Designing an antibody Fv against a hydrogenase maturation protease

The starting design is an antibody Fv whose VH and VL domains sit on neighboring patches of a hydrogenase maturation protease from Chitinibacteraceae.

Target: MAPILFFAYGNPARGDDALGPLLADMFSAWISSQQLHTEIDVLFDFQLSPEHAYDITGRELIIFADASNTITEPCCWQIIEPCQPPTWLSHASTPAHVLWHCDTLLGNTPKLCYIISLHGYTYELGDALSASAHLALEQAHQLLQDFILCHLNQRHLKLAITAQP

Starting design: VH: EVQLVESGGGLVQPGGSLRLSCAASGFTISTYRMHWVRQAPGKGLEWVASIFAIFDYKYYADSVKGRFTISADTSKNTAYLQMNSLRAEDTAVYYCARFRRNVTSSGDHYFAYWGQGTLVTVSS VL: DIQMTQSPSSLSASVGDRVTITCRASQSIFNALAWYQQKPGKAPKLLIYSADNLESGVPSRFSGSRSGTDFTLTISSLQPEDFATYYCQQHSYNTVTFGQGTKVEIK

In silico complex, binder last:
């Protein structure tokens, strides 16, 4: 199990709802080019559910990725904190709900939890990607690469400091 | 070692009932999604039902909704399939199965662990 | 909801042949597809997960590939133990769908 998890979700058959999975494809190619397979796992699903808590427990860093029609920029990076889901309704989980389930049921919840949201416009079955979606993917992929490289450098510095005799 | 052992199959008349059991060892069933998959003689595989017991989430194929009930007893580490209003087309080998997921392996929603199967025959 | 159409339904082949089995999803499923082998009287065995990843202990003559909604299982050089029925499978949302199967028989 790699210490970093990138978890993309969305329906790849519904226009810009494919932005998460498409970013996952791009990021996987980059991981291979950087030989980071032992550091980063990439996971996909159509939607989040409470059992995804088992995918995040024990990880150092979690990055979720999805499409959003509520942001105004091509992509947006946010910190995620655990949030208890409503008890009265069964519906698709959010990253915050999955983190809460991890805290409650499993423990070893990652301290570094983020979502990268890509601005999507079209969500109907069979829709093609919008022109704006291509811009969102390019910007998100660059941000993701930069964040990962910065994180890995900082972790190596911390490990070197704590291992000093 | 992960092991799944089905039991409770047999001959039953149309309209009858039967309860299948899946005894699990090597893991705690309440923390995994457990599944039933059936195979009619000479036919392909058909997913029947799933349970994630810790959340009490249950899912059913349309062909069995309202007739079959999946459940689990965590104290016995056993999953169950209660089959009511049985029909001839329910005749099949019933497999218990679990996804590949574990703490060291993430995100694999594919059946890596299967029981040996138990035969249910619905015939007058 | 998502249907998997598997072809052919059966094929005859000789030891050493290259065998290709195809599975088509009714809509885009990214890489969310697995392949199983089943021998008579036995439970299915997982071969390939996430479209092209070989399960541990599976011989390297097995491979998987993806092109759009078309998924392919290839056996590069068929062995006597490979005569079996093969199924594709996807998991999306809260349901599971199998293809109808492909029986690989001795010629």
């Amino acid at each position: 199990m790699a210490p970093i998890l990138f978890f993309a979700y969305g329906n790849p058959a519904r226009g810009d709802d494919a932005l998460g999975p498409l970013l996952a494809d791009m990021f996987s190619a980059w991981i291979s080019s950087q030989q980071l397979h032992t550091e980063i796992d990439v996971l996909f699903d159509f939607q989040l559910s409470p059992e995804h808590a088992y995918d995040i427990t024990g990880r150092e860093l979690i990055i979720f990725a999805d499409a959003s029609n509520t942001i105004t920029e091509p992509c947006c990076w946010q910190i995620i904190e655990p949030c208890q889901p409503p008890t009265w309704l069964s519906h698709a989980s959010t990253p915050a709900h999955v983190l809460w389930h991890c805290d409650t049921l499993l423990g070893n919840t990652p301290k570094l939890c983020y979502i990268i949201s890509l601005h999507g416009y079209t969500y109907e079955l069979g829709d093609a990607l919008s022109a704006s979606a291509h811009l969102a993917l390019e910007q998100a992929h660059q941000l993701l690469q930069d964040f990962i490289l910065c994180h890995l450098n900082q972790r190596h510095l911390k490990l070197a400091i704590t291992a000093q005799p | 070692e992960v092991q799944l052992v089905e039991s409770g199959g047999g001959l039953v008349q149309p309209g009858g009932s039967l309860r299948l059991s899946c005894a699990a060892s090597g893991f705690t069933i309440s923390t995994y999604r457990m599944h039933w998959v059936r195979q009619a003689p000479g036919k392909g595989l058909e997913w029947v039902a799933s349970i994630f017991a810790i959340f009490d989430y249950k899912y059913y194929a349309d062909s069995v909704k309202g007739r079959f009930t999946i459940s689990a007893d965590t104290s016995k580490n056993t999953a169950y399939l209660q089959m009511n209003s049985l029909r001839a087309e329910d005749t099949a080998v019933y497999y218990c199965a679990r996804f590949r997921r574990n703490v060291t392996s993430s995100g694999d929603h594919y059946f890596a662990y299967w029981g040996q199967g138990t035969l249910v025959t619905v015939s007058s | 909801d998502i249907q998997m159409t598997q072809s052919p339904s059966s094929l005859s082949a000789s030891v050493g042949d290259r065998v290709t089995i195809t599975c088509r999803a009714s809509q885009s499923i990214f890489n969310a597809l697995a392949w199983y082998q089943q021998k008579p009287g036995k439970a299915p065995k997982l071969l390939i997960y996430s479209a092209d990843n070989l399960e541990s202990g599976v011989p390297s003559r097995f491979s998987g590939s993806r092109s759009g909604t078309d998924f392919t299982l290839t056996i590069s050089s068929l062995q006597p133990e490979d005569f079996a029925t093969y199924y594709c499978q996807q998991h999306s949302y809260n349901t599971v769908t199998f293809g109808q199967g492909t029986k690989v028989e001795i010629k």

Numbering is sequential along each chain, and binder residues are marked VH or VL. VH meets the target's helical residues P50, E51, Y54, D55, H101 and L105. VL covers target F44, F46 and the loop from N11 to A13. All structures, and all verdicts on whether a change helps, harms or preserves binding, are computed rather than measured. Each mutant is compared with the working design, the best so far.

What happens with VH G107D in CDR-H3 and VL S28T in CDR-L1? The mutant ranks far lower, with no reliable pose. The VH G107 backbone originally hydrogen-bonds to target D55, which an aspartate might repel. VL S28 rests on target P12 and A13, where threonine adds bulk. Either could be responsible.

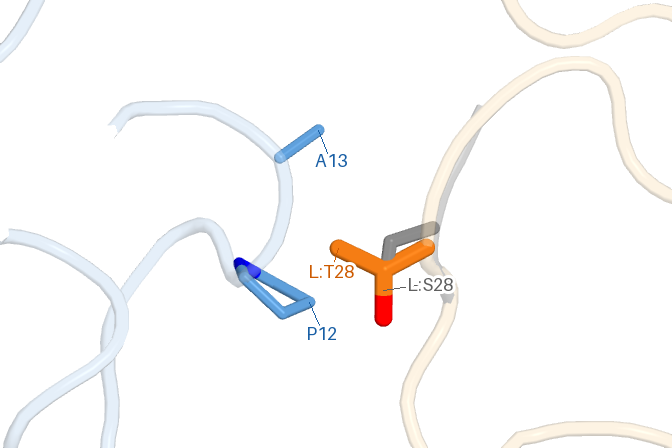
VL S28T overlaid on the earlier pose near target P12 and A13, with the old side chain gray, the new one orange and target residues blue. Throughout, dashed lines are the polar contacts of just the one model drawn; only those that persist from model to model count as bonds in the text.

How do VL A32T in CDR-L1 and VL S92A in CDR-L3 fare? They are predicted to strengthen binding and enter the working design. VL T32 keeps alanine's contact with target F44 and also reaches F46, while VL A92 stays against F46. Small side chains with methyl groups plausibly suit this aromatic patch. VH H109 also gains a hydrogen bond to target E51.

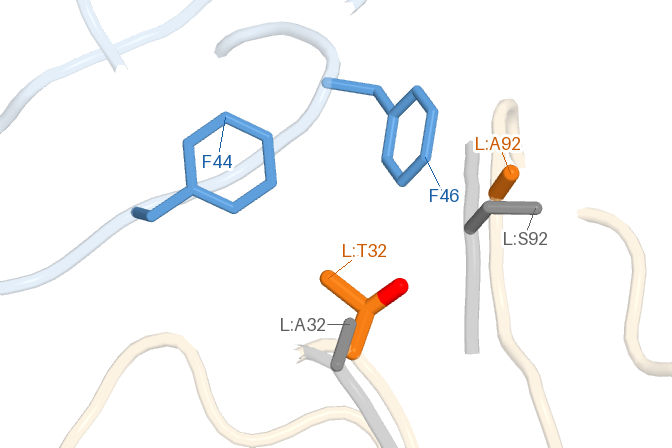
VL A32T and VL S92A with target F44 and F46.

What does VH R101K do in CDR-H3? Predicted binding is about the same, and arginine stays. Arginine packs against target E51 and Y54, forming a salt bridge and a backbone hydrogen bond with E51. Lysine makes no lasting contact, so those interactions appear dispensable, or are offset as VH S105 meets target L43.

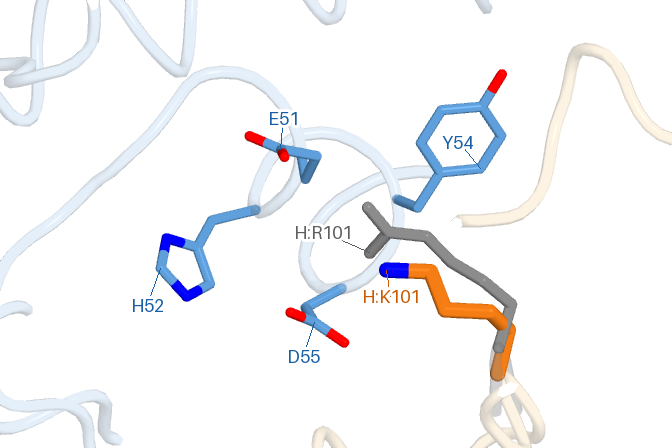
VH R101K with target E51, H52, Y54 and D55.

What follows from VH T31Y in CDR-H1 with VL I29M in CDR-L1? The pair is predicted to bind much more weakly. VH T31 packs against and hydrogen-bonds to target Y54, and VL I29 leans on target F46. Longer side chains may fit poorly, but the mutant has no dependable pose to show this.

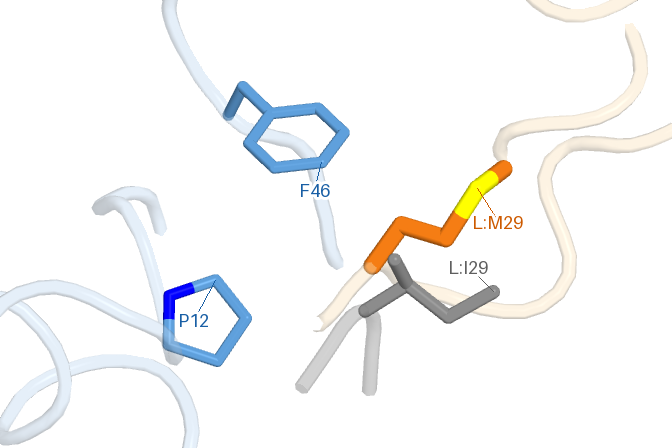
VL I29M with target P12 and F46.

What about VH I54S in CDR-H2 with VH H109F in CDR-H3? This mutant ranks far lower, and its placement is uncertain. Serine shrinks a hydrophobic side chain that meets target L105. Phenylalanine cannot make histidine's hydrogen bonds to target D45 and E51. Either loss could matter.

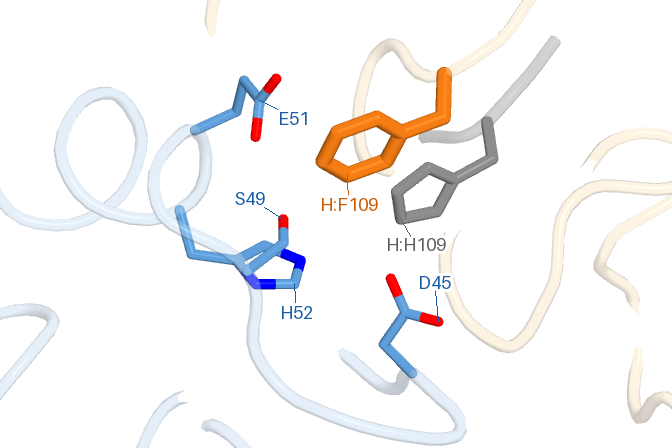
VH H109F with target D45, S49, E51 and H52.

How does VH Y59T in CDR-H2 do alongside VH R101Y? Predicted binding weakens sharply, and no trustworthy pose emerges. Threonine is probably too short to reproduce the packing and hydrogen bond of VH Y59 with target H91. Tyrosine at VH 101 removes the positive charge beside target E51.

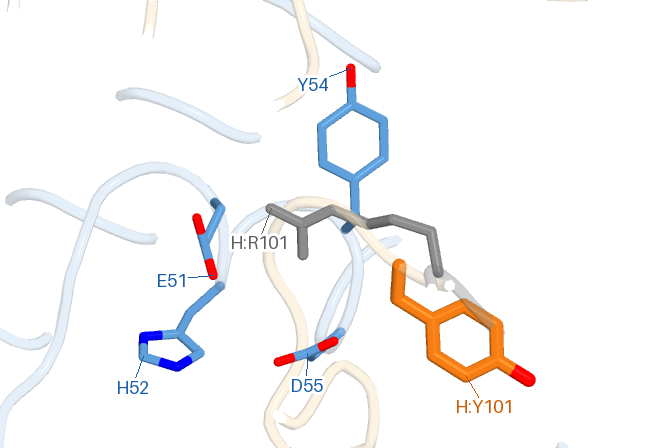
VH R101Y overlaid on the earlier pose near target E51, H52, Y54 and D55.

Where do VH Y57P in CDR-H2 and VH R101L rank? Far lower, without a settled pose. Proline replaces a ring lying against target P50 and H91 and may distort the loop, while leucine cannot pair with target E51. Their effects cannot be separated.

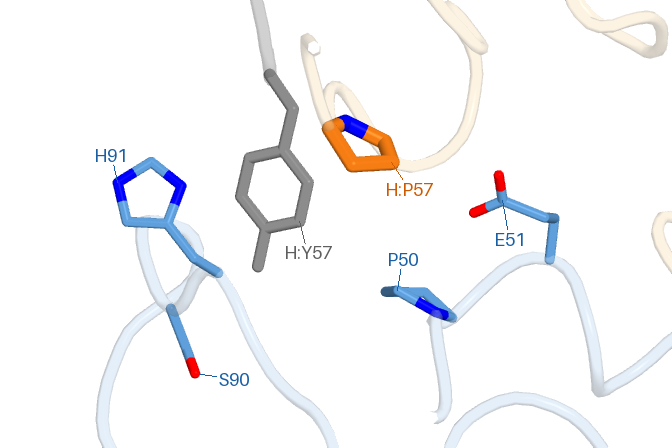
VH Y57P with target P50, E51, S90 and H91.

What comes of VH Y57D with VH S105L in CDR-H3? They are predicted to boost binding, and both are kept. VH D57 still meets target P50, though its charge sits awkwardly near E51. VH L105 packs against target D41, where serine only grazed L43. VH F55 spreads onto target E51, A53 and Y54, which may outweigh VH H109 losing its hydrogen bonds and VH R101 leaving Y54.

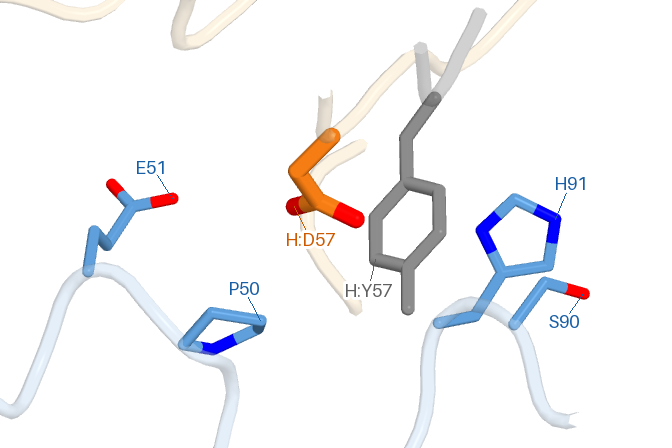
VH Y57D with target P50, E51, S90 and H91.

What is the effect of VH T31S with VH I54G? The mutant is predicted to bind more weakly. Serine stays on target Y54 and adds a hydrogen bond, but glycine gives up isoleucine's light contact with target Y54, L105 and L106. VH F55 also withdraws from target E51, A53 and Y54, suggesting that thinner packing is the cost.

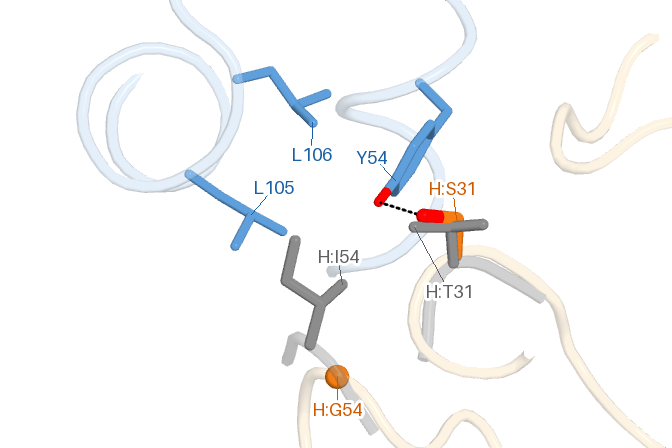
VH T31S and VH I54G with target Y54, L105 and L106.

How do VH F55Y in CDR-H2 and VL Y93N in CDR-L3 compare? They are predicted to diminish binding greatly. VH Y55 hydrogen-bonds to target H101 and keeps P50, but loses phenylalanine's packing on E51, A53, Y54 and L105. VL N93 only brushes target F46 and Q47 and lacks tyrosine's hydrogen bond to N11. Both sites lose aromatic packing, a likely cause.

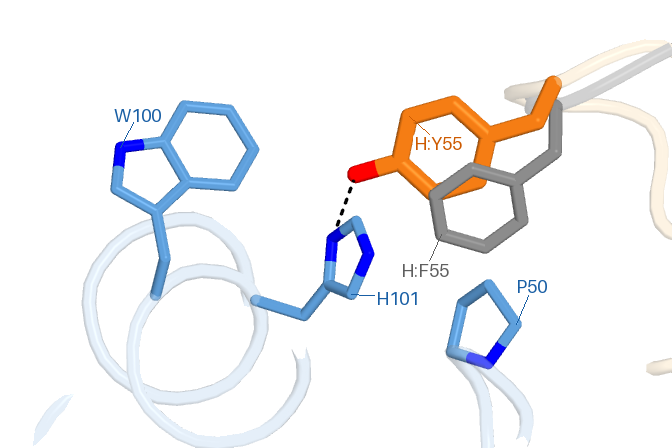
VH F55Y with target P50, W100 and H101, the old binder overlaid on the new pose.

What does VL H91K do in CDR-L3? It is predicted to strengthen binding and is carried forward. Histidine skims target F46, and lysine lightly touches D45 as well, so a favorable charge pairing may be the reason. Contacts shift elsewhere too: VH D57 and VH Y59 gain hydrogen bonds to target H91, while VH F55 loses some packing.

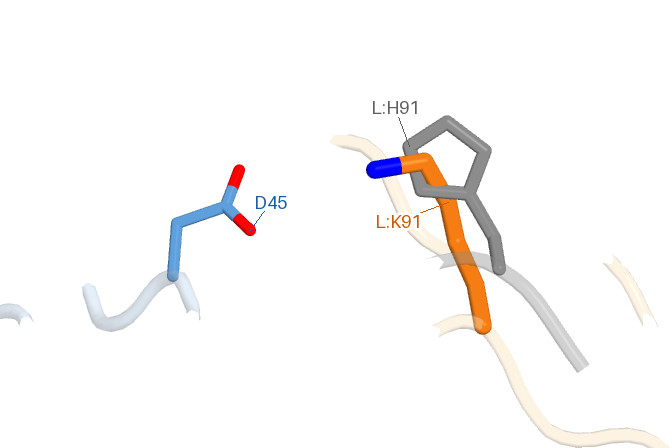
VL H91K with target D45.

What results when VH R101Y is paired with VL S28F? The mutant ranks far lower. VH Y101 loses arginine's contact with target Y54. VL F28 leaves serine's place on target P12 and A13 and merely grazes F46, perhaps because the ring is too large for that loop.

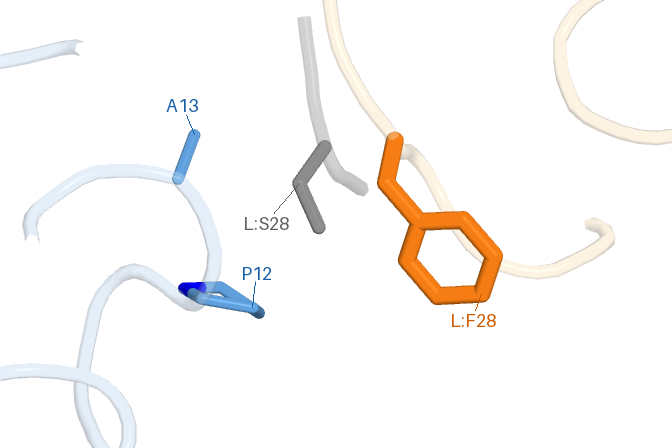
VL S28F with target P12 and A13.

How do VH T104G in CDR-H3 and VL N31R in CDR-L1 perform? The mutant is predicted to bind more tightly and becomes the working design. VH 104 has only slight contact with the target strand at V42 and L43, before and after. VL R31 forms a salt bridge with target D25, where asparagine had no steady partner. That is the likelier source of the gain, though neither change is tested alone.

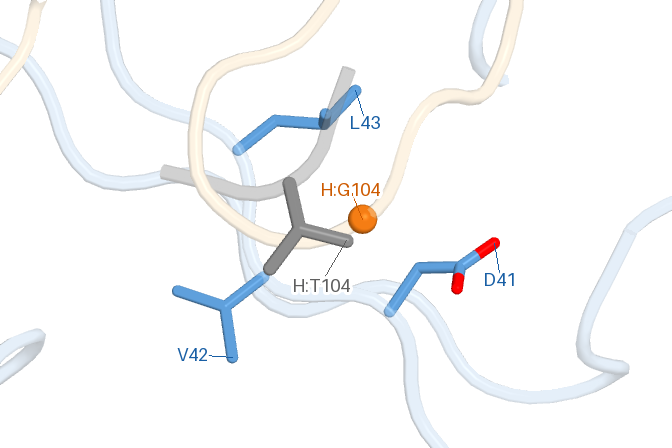
VH T104G with target D41, V42 and L43.

What about VH T31S with VH N102K in CDR-H3? Together they are predicted to weaken binding. Serine still rests on target Y54. Lysine trades asparagine's hydrogen bond to target R59 for one to H52, salt bridges with D45 and D55, and packing on L43. VH H109 loses its hydrogen bond to target D45, but the contacts do not clearly explain the drop.

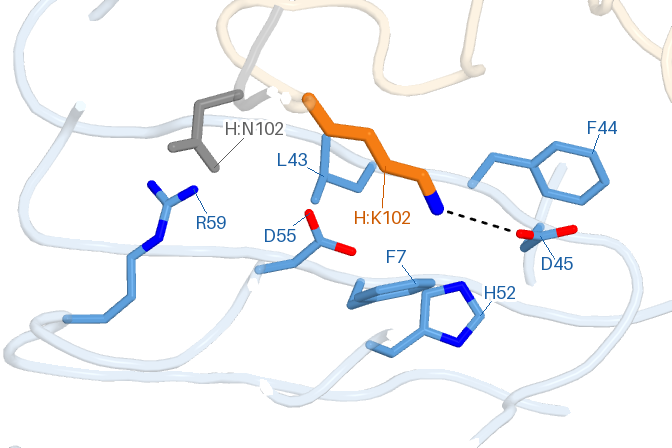
VH N102K with target L43, D45, H52, D55 and R59.

What happens with VH K58T in CDR-H2 and VH S106Y in CDR-H3? The ranking is essentially unchanged, and neither is kept. VH 58 stays clear of the target. Where serine grazed target L43 and F44, VH Y106 packs against A24, S28, V42 and F44 and hydrogen-bonds to A24, D25, S28 and V42. Why this brings no predicted gain is unclear.

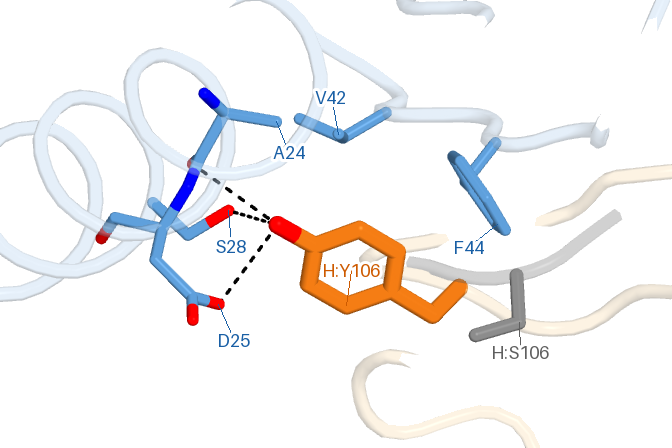
VH S106Y with target A24, D25, S28, V42 and F44.

And VH K58T with VL F30L in CDR-L1? This pair ranks lower. Leucine keeps target P12 and P21 but misses D25 and F44, which phenylalanine covers, and VH H109 loses its hydrogen bond to target D45. Since VH 58 again makes no steady contact, the missing ring is the likelier cause.

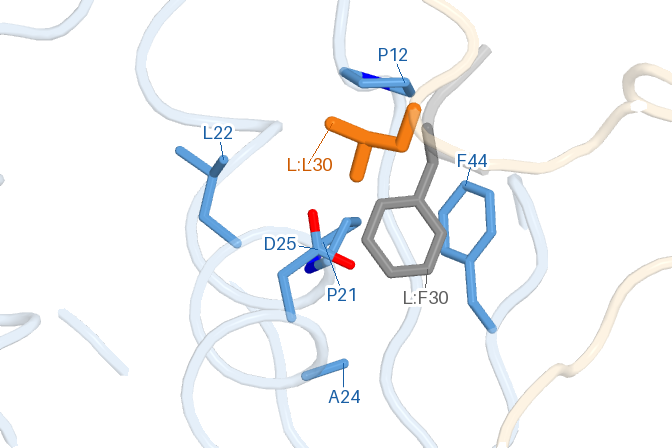
VL F30L with target P12, P21, D25 and F44.

What do VH G107L and VL Y93V do? They are predicted to diminish binding. VH L107 packs against target L43 and F44, where glycine hardly reached L43. VL V93 stays on target F46 and Q47 but loses the hydrogen bond to N11, and VL A92 slips off F46. Those losses may outweigh the new packing, or the loop may need its glycine.

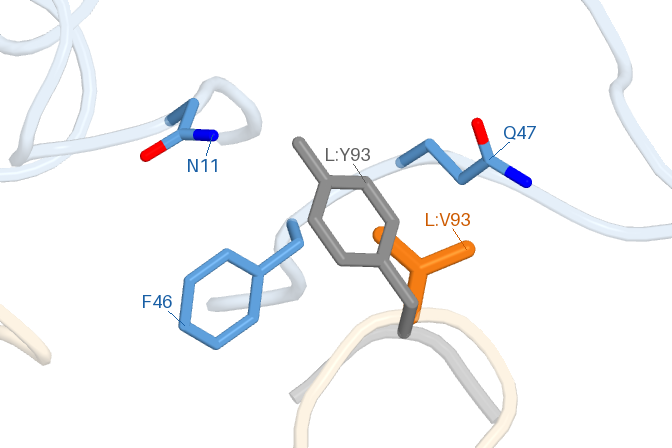
VL Y93V with target N11, F46 and Q47.

The best design carries VH Y57D, T104G and S105L with VL N31R, A32T, H91K and S92A. It is predicted to bind far more tightly than the start, with a confidently modelled interface in which VL K91 forms a salt bridge with target D45.

Final design: VH: EVQLVESGGGLVQPGGSLRLSCAASGFTISTYRMHWVRQAPGKGLEWVASIFAIFDDKYYADSVKGRFTISADTSKNTAYLQMNSLRAEDTAVYYCARFRRNVGLSGDHYFAYWGQGTLVTVSS VL: DIQMTQSPSSLSASVGDRVTITCRASQSIFRTLAWYQQKPGKAPKLLIYSADNLESGVPSRFSGSRSGTDFTLTISSLQPEDFATYYCQQKAYNTVTFGQGTKVEIK

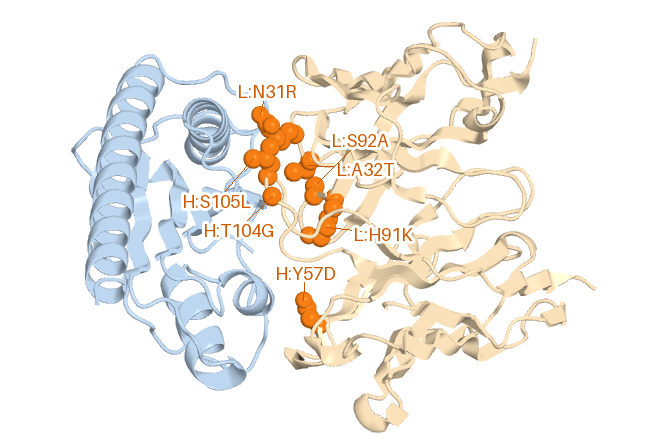
The final complex, with the target pale blue, the binder pale orange and side chains that differ from the start as orange spheres.

The predictions favor a binder that covers two aromatic patches on this target and offers positive charge to nearby acids. Around target F44 and F46, they favor phenylalanine at VL 30, tyrosine at VL 93 reaching N11, and compact residues at VL 29, 32 and 92, with a small serine at VL 28. Around target P50, Y54 and L105, they favor phenylalanine at VH 55, supported by VH T31, F52 and I54. VL R31, VL K91 and VH R33 pair with target D25, D45 and E51 respectively, and VH H109 hydrogen-bonds to D45.

The predictions disfavor mutants that shrink VL F30, VL Y93 or VH I54, enlarge VL S28, replace VH T31 or G107, or put an uncharged residue at VH 101. These cautions come from paired changes, so each is tentative. Extra contacts or salt bridges do not by themselves ensure tighter predicted binding.